Biochemist: A lone tyrosine is the only aromatic residue in this mostly helical site on the head-tail connector protein of an unclassified Microvirga.

The target sequence is: MAEPFVTLEEAKAYLRIDHTDDDVRLGILLRAAQRWALDECRLTEAPTSLVVLDQFKTAALLKLEDLFDGSATGERTLRARELIDSHRVLRV

The starting nanobody is: QVQLQESGGGLVQAGGSLRLSCAASGHTRSLLAMGWFRQAPGKEREFVGAISIPTGFTSYADSVKDRFTISRDNAKNTVYLEMNNLKPEDTAVYYCAANGGLPGEEFRPERIDYWGQGTQVTVSS

The two are predicted to dock like this:
Amino acid sequence: MAEPFVTLEEAKAYLRIDHTDDDVRLGILLRAAQRWALDECRLTEAPTSLVVLDQFKTAALLKLEDLFDGSATGERTLRARELIDSHRVLRV
Amino acid sequence: QVQLQESGGGLVQAGGSLRLSCAASGHTRSLLAMGWFRQAPGKEREFVGAISIPTGFTSYADSVKDRFTISRDNAKNTVYLEMNNLKPEDTAVYYCAANGGLPGEEFRPERIDYWGQGTQVTVSS
Repeated sequence: MAEPFVTLEEAKAYLRIDHTDDDVRLGILLRAAQRWALDECRLTEAPTSLVVLDQFKTAALLKLEDLFDGSATGERTLRARELIDSHRVLRV
Repeated sequence: QVQLQESGGGLVQAGGSLRLSCAASGHTRSLLAMGWFRQAPGKEREFVGAISIPTGFTSYADSVKDRFTISRDNAKNTVYLEMNNLKPEDTAVYYCAANGGLPGEEFRPERIDYWGQGTQVTVSS
């Protein structure tokens, strides 16, 4: 079970949301976006390098924005995949 | 395309402070990183610092990390460079830079997608 690496507060700041009306929905979608980012790279936990972690946070936020807009595979999702693709775990 | 406009440069005495601004316009949603480079006369353009637009993560050159602060205002598509405790060696043309790629470990001139025109900062002793 992976620990969350993006807070709801960070997600709301990114989306420019200053109310609480959507907090339950955002929480669900944020968990999905974070799981998606790790799964795309076959990781069980977020990276520990601060620079790499920032890339994963960015990918999760982009994915979240697509999900929140109702677009599960929009342009932001494609962009997010590009940001983290080089970190895929390649089994040896 | 993205256009970058710097402002806030000028003359300041050593020990003083100055705040530079860089406003982005055009297709700004594609930007993931913005930051600053500087070029003193006769020297190569050098990295000063950068900020991730989505997350606010910042990185700085060692020579400035205790004195300079980068911040952002996403509503205005603007990035700021607050320069404190300025020294004569900080004298340079400061360039805003932006990248549509990864916020990357280093901004490097060959990987920058957009440059501003530059603003002069002069620190007198």

Structural biologist: Every structure and every effect on binding here comes from a model, with no experiment behind it. Numbering runs sequentially along each chain, without an antibody scheme. Each mutant is compared with the parent sequence, the best design so far.

Biochemist: What does L32Q do in the nanobody's CDR1?

Structural biologist: L32 rests against the target's R79 and L83. The mutant is a poorer predicted binder and cannot be placed with confidence. A polar amide probably suits that greasy patch less well than leucine.

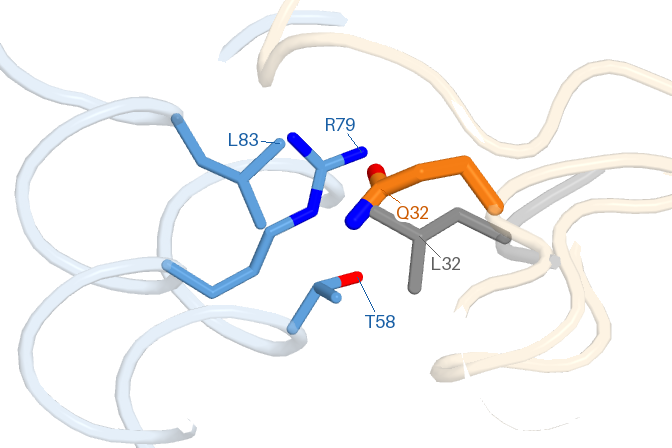
L32Q overlaid on the parent's pose near target T58, R79 and L83, with the old side chain gray, the new one orange and target residues blue. These views use one predicted model apiece and draw its polar contacts as dashes; only those that persist from model to model count as bonds in the text.

Biochemist: And P103R, in CDR3?

Structural biologist: P103 has no steady contact with the target. The substitution is expected to reduce affinity, and the pose becomes uncertain. Contacts don't explain this, though proline may help shape the loop.

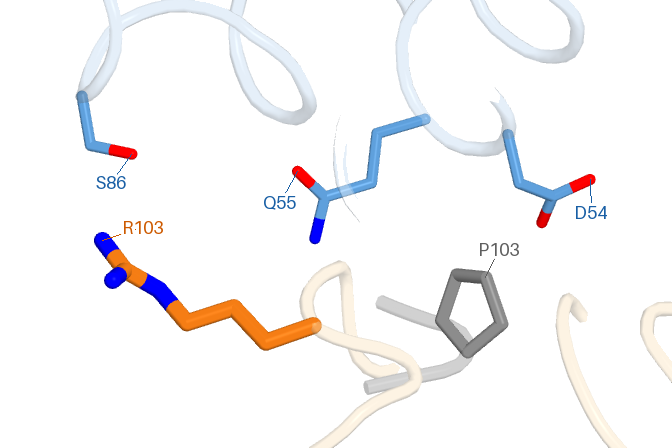
P103R overlaid on the parent's pose, with target D54, Q55 and S86.

Biochemist: What about T55I, in CDR2?

Structural biologist: T55 hydrogen-bonds to the target's D54 and lies against D54 and K57. The calculation disfavors isoleucine, and no reliable pose emerges. It keeps threonine's branching but lacks the hydroxyl, a likely partner for the aspartate.

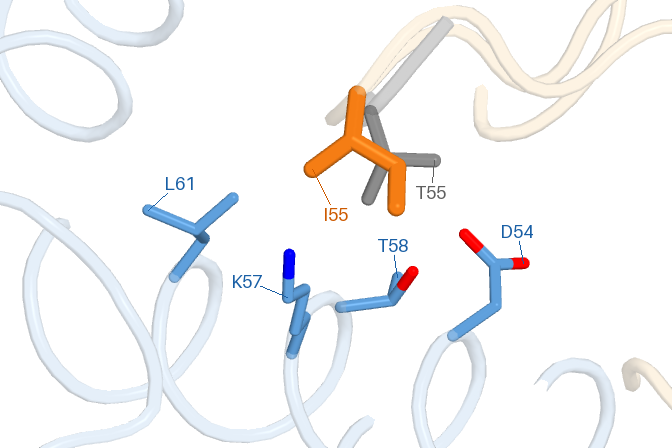
T55I with target D54, K57, T58 and L61.

Biochemist: And T55L?

Structural biologist: This replaces the same threonine bonded to target D54. It is predicted to impair binding, again leaving the pose unsettled. Leucine is also larger and nonpolar, so size or the missing hydroxyl could be responsible.

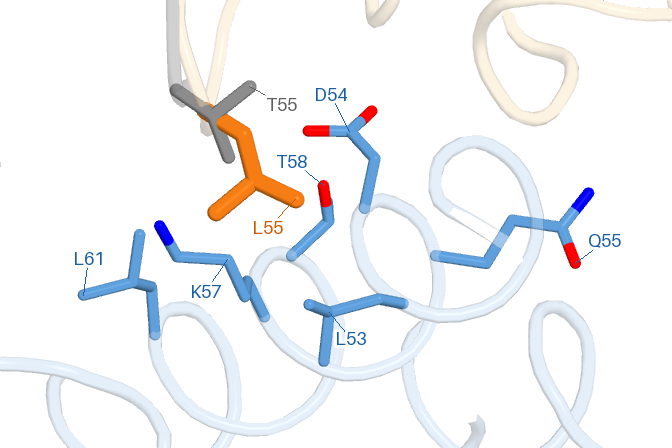
T55L overlaid on the parent's pose, with target D54, K57, T58 and L61.

Biochemist: How does L32P fare?

Structural biologist: It removes the leucine touching target R79 and L83, and is expected to reduce affinity. There is no dependable pose. Proline is nonpolar but short and constrains the backbone, so together with glutamine it suggests that both reach and hydrophobicity matter.

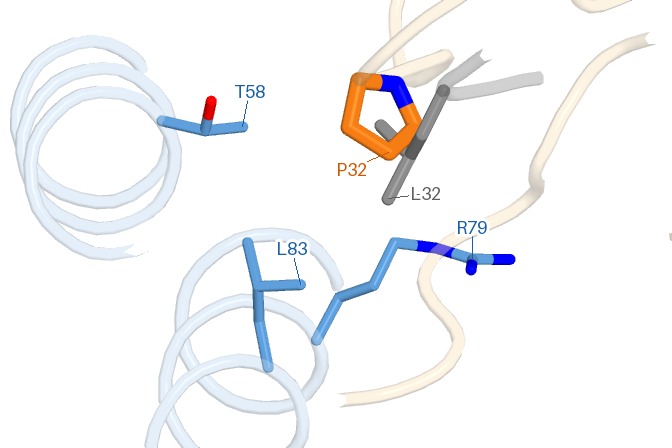
L32P with target T58, R79 and L83.

Biochemist: What happens with P103D?

Structural biologist: That proline makes no lasting target contact. The mutant is a poorer predicted binder, with an uncertain placement. Since opposite charges both lose ground, loop shape seems a likelier explanation than the sign of the charge.

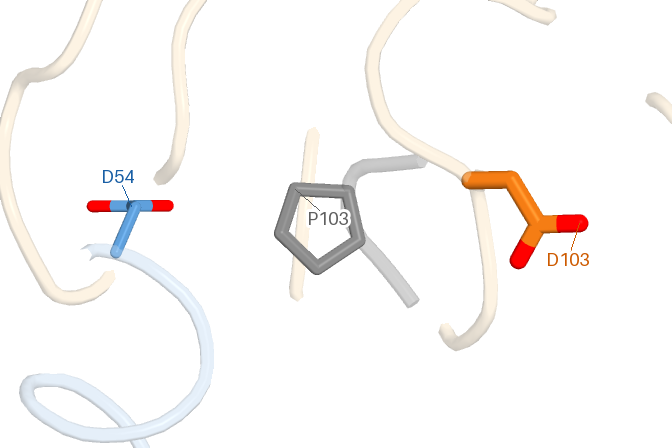
P103D overlaid on the parent's pose, with target D54.

Biochemist: And G100P, nearby in CDR3?

Structural biologist: G100 only grazes the target's R79. Proline is predicted to improve binding, so this becomes the parent sequence. Its backbone hydrogen-bonds to R79, and the nanobody's L102 now settles against target Q55 and T58. Replacing flexible glycine plausibly holds the loop in a shape that fits.

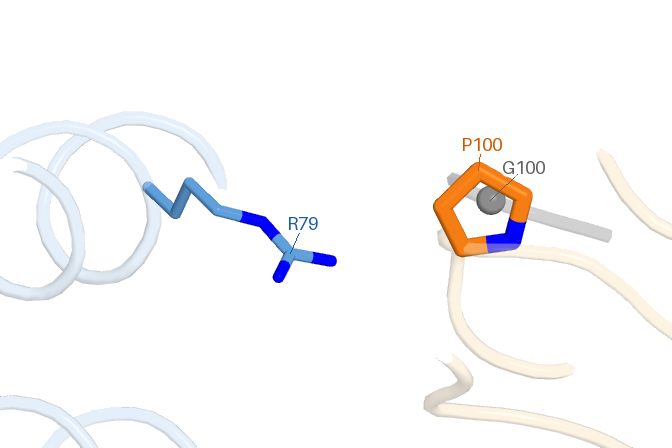
G100P with target R79.

Biochemist: What does S52T do in CDR2?

Structural biologist: S52 hydrogen-bonds to the target's D54. The substitution is expected to enhance affinity and is carried forward. Threonine keeps the bond and also packs against D54, so its extra methyl probably fills a little space while the hydroxyl still serves the carboxylate.

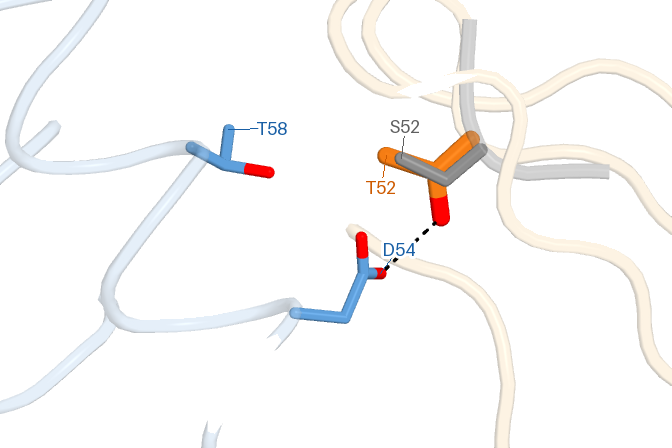
S52T with target D54 and T58.

Biochemist: How about P54M, in the same loop?

Structural biologist: The nanobody's P54 sits against target Y14 and T58. This mutant is a much poorer predicted binder. Methionine retains those contacts and reaches target L61 and L62, but the neighboring T55 loses touch with target T58. I infer that proline's compact ring seats the loop, which extra reach cannot make up for.

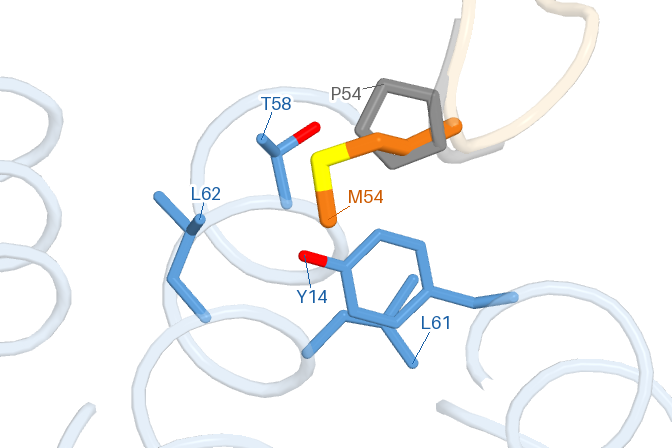
P54M with target Y14, T58, L61 and L62.

Biochemist: And T55N?

Structural biologist: In this parent, T55 bonds to target D54 and nestles against D54, K57 and T58. Asparagine is strongly disfavored by the calculation and yields no trustworthy pose. It can donate hydrogen bonds, so polarity alone seems insufficient. All three replacements point to a need for threonine's particular shape and hydroxyl.

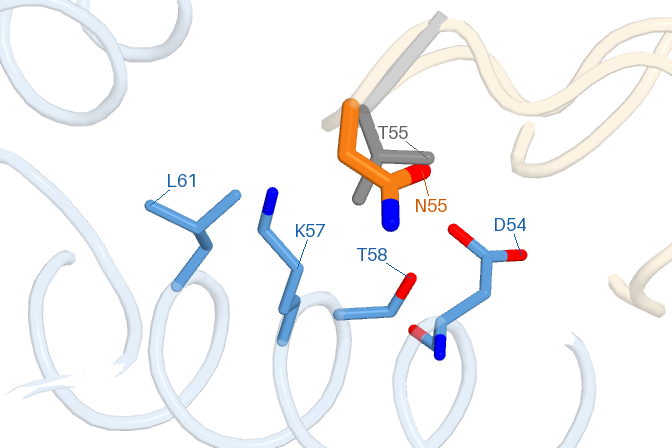
T55N overlaid on the parent's pose, with target D54, K57, T58 and L61.

Biochemist: What about I53L in CDR2 together with N99S in CDR3?

Structural biologist: Neither original residue touches the target consistently. The pair is favored by the calculation and joins the parent sequence. The new residues make no steady contact either, although the nanobody's E105 regains a contact with target V51 seen in the starting design. The effect may be indirect, and neither substitution can be credited alone.

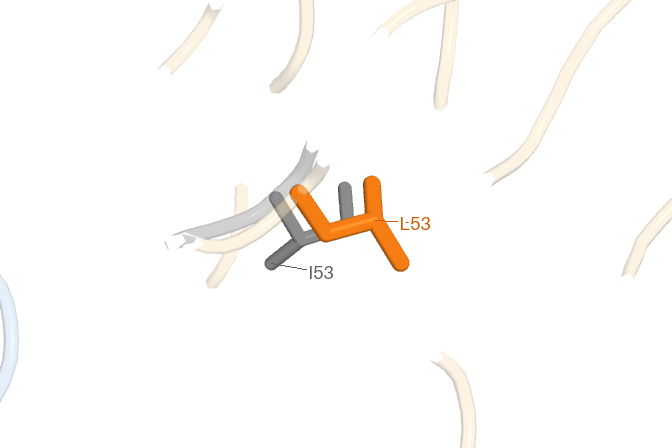
I53L, with no target residue close enough to be drawn.

Biochemist: What does E105Y do in CDR3?

Structural biologist: E105 leans on the target's V51. Predicted binding is essentially unchanged, so the parent stays. Tyrosine makes no stable contact, suggesting that the one with V51 contributes little.

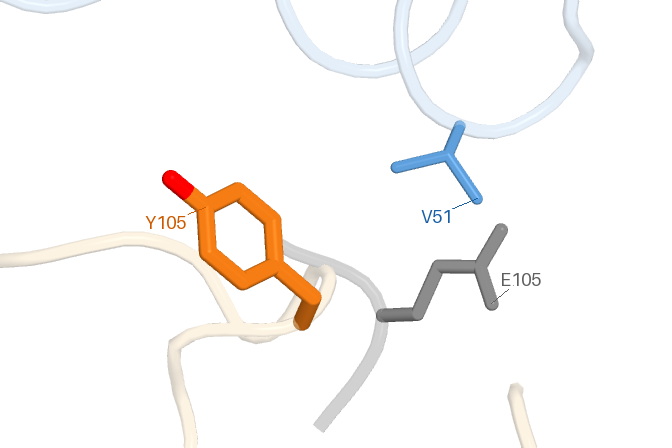
E105Y with target V51.

Biochemist: And P54Y?

Structural biologist: It replaces the proline lying against target Y14 and T58, and is expected to reduce affinity sharply. Tyrosine hydrogen-bonds to target Y14 and E65 and packs against Y14, T58, L61 and L62. Those added contacts don't account for the result. As with methionine, extra bulk or the loss of proline's rigidity may unsettle the loop.

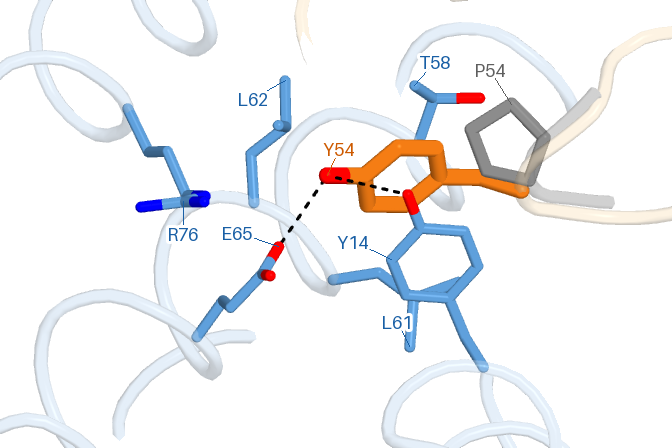
P54Y with target Y14, T58, L61, L62, E65 and R76.

Biochemist: What happens when P54I is combined with F57H in CDR2?

Structural biologist: P54 touches target Y14 and T58, while F57 covers target L50, V51 and D54. Together the substitutions are predicted to impair binding severely. Isoleucine adds contacts with L61 and L62, histidine retains only D54, and the nanobody's L32 loses a contact it has acquired with target T58. Losing the proline, the hydrophobic cover or both could explain it.

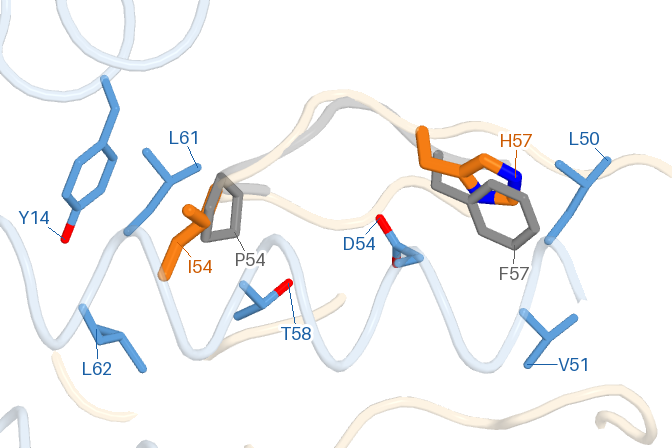
P54I and F57H with target Y14, L50, V51, D54, T58, L61 and L62.

Biochemist: How does E105V compare?

Structural biologist: It replaces the glutamate resting on target V51. The calculation rates it about level with the parent, which is retained. Valine keeps that contact. With tyrosine also neutral, this position seems to need neither a charge nor a particular shape.

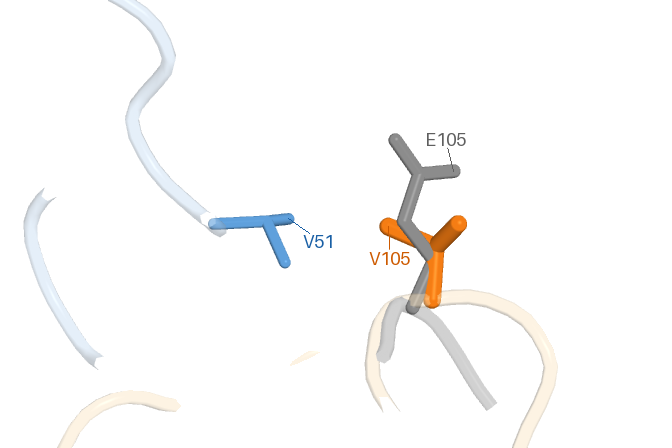
E105V with target V51.

Biochemist: And S30T in CDR1 with F57N?

Structural biologist: S30 hydrogen-bonds through its backbone to target R79, and F57 lies over target L50, V51 and D54. The mutant is a poorer predicted binder. Threonine preserves the backbone bond, but asparagine touches only D54, and the nanobody's L32 again parts from target T58. I suspect the lost hydrophobic cover, though neither substitution is tested alone.

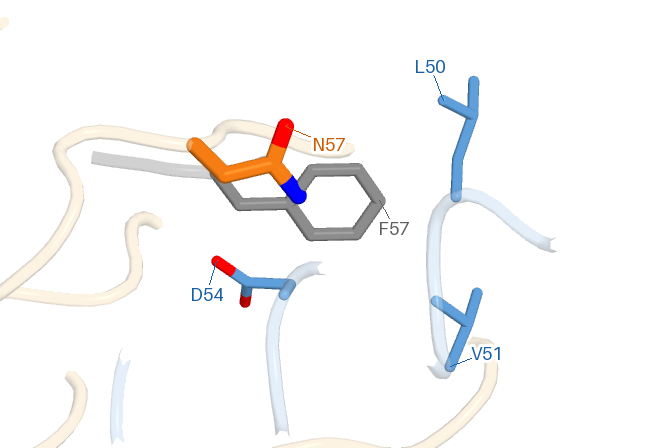
F57N with target L50, V51 and D54.

Biochemist: Which design comes out best overall?

Structural biologist: The one carrying S52T, I53L, N99S and G100P. It is a far better predicted binder than the starting design, although its modelled interface is only moderately confident.

Its sequence is: QVQLQESGGGLVQAGGSLRLSCAASGHTRSLLAMGWFRQAPGKEREFVGAITLPTGFTSYADSVKDRFTISRDNAKNTVYLEMNNLKPEDTAVYYCAASPGLPGEEFRPERIDYWGQGTQVTVSS

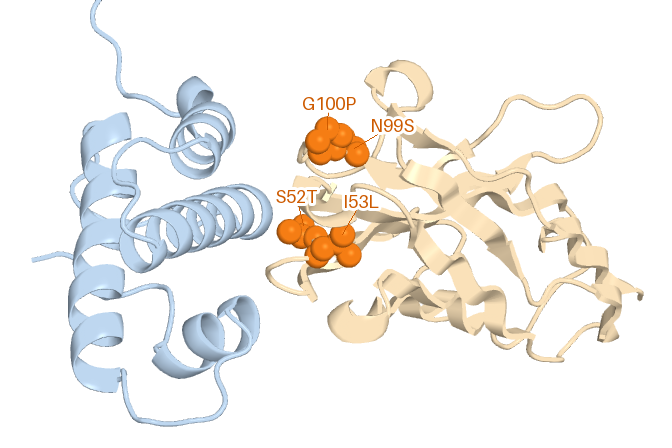
The final complex, with the target pale blue, the nanobody pale orange and side chains that differ from the start as orange spheres.

Biochemist: So what does this target want from a binder?

Structural biologist: The predictions favor a compact CDR2, with the nanobody's T52 and T55 offering hydroxyls to target D54, and its P54 against target Y14 and T58. They favor a leucine at nanobody position 32, which meets target T58, L62, R79 and L83. F57 over target L50 and V51 also looks worth keeping, though that evidence comes from paired substitutions.

In CDR3 they favor prolines at 100 and 103, probably for loop shape, with L102 lying against target Q55, T58 and L83. The modelled interface also has backbone hydrogen bonds from the nanobody's S30 and P100 to target R79, and from framework N74 to target R16. Nanobody position 105 appears tolerant.

On the nanobody, the calculation argues against larger residues at 54 or 55, glutamine or proline at 32, charges at 103 and probably polar residues at 57. Extra contacts alone do not make a better predicted binder, and the gains here come with modest substitutions that preserve the existing fit.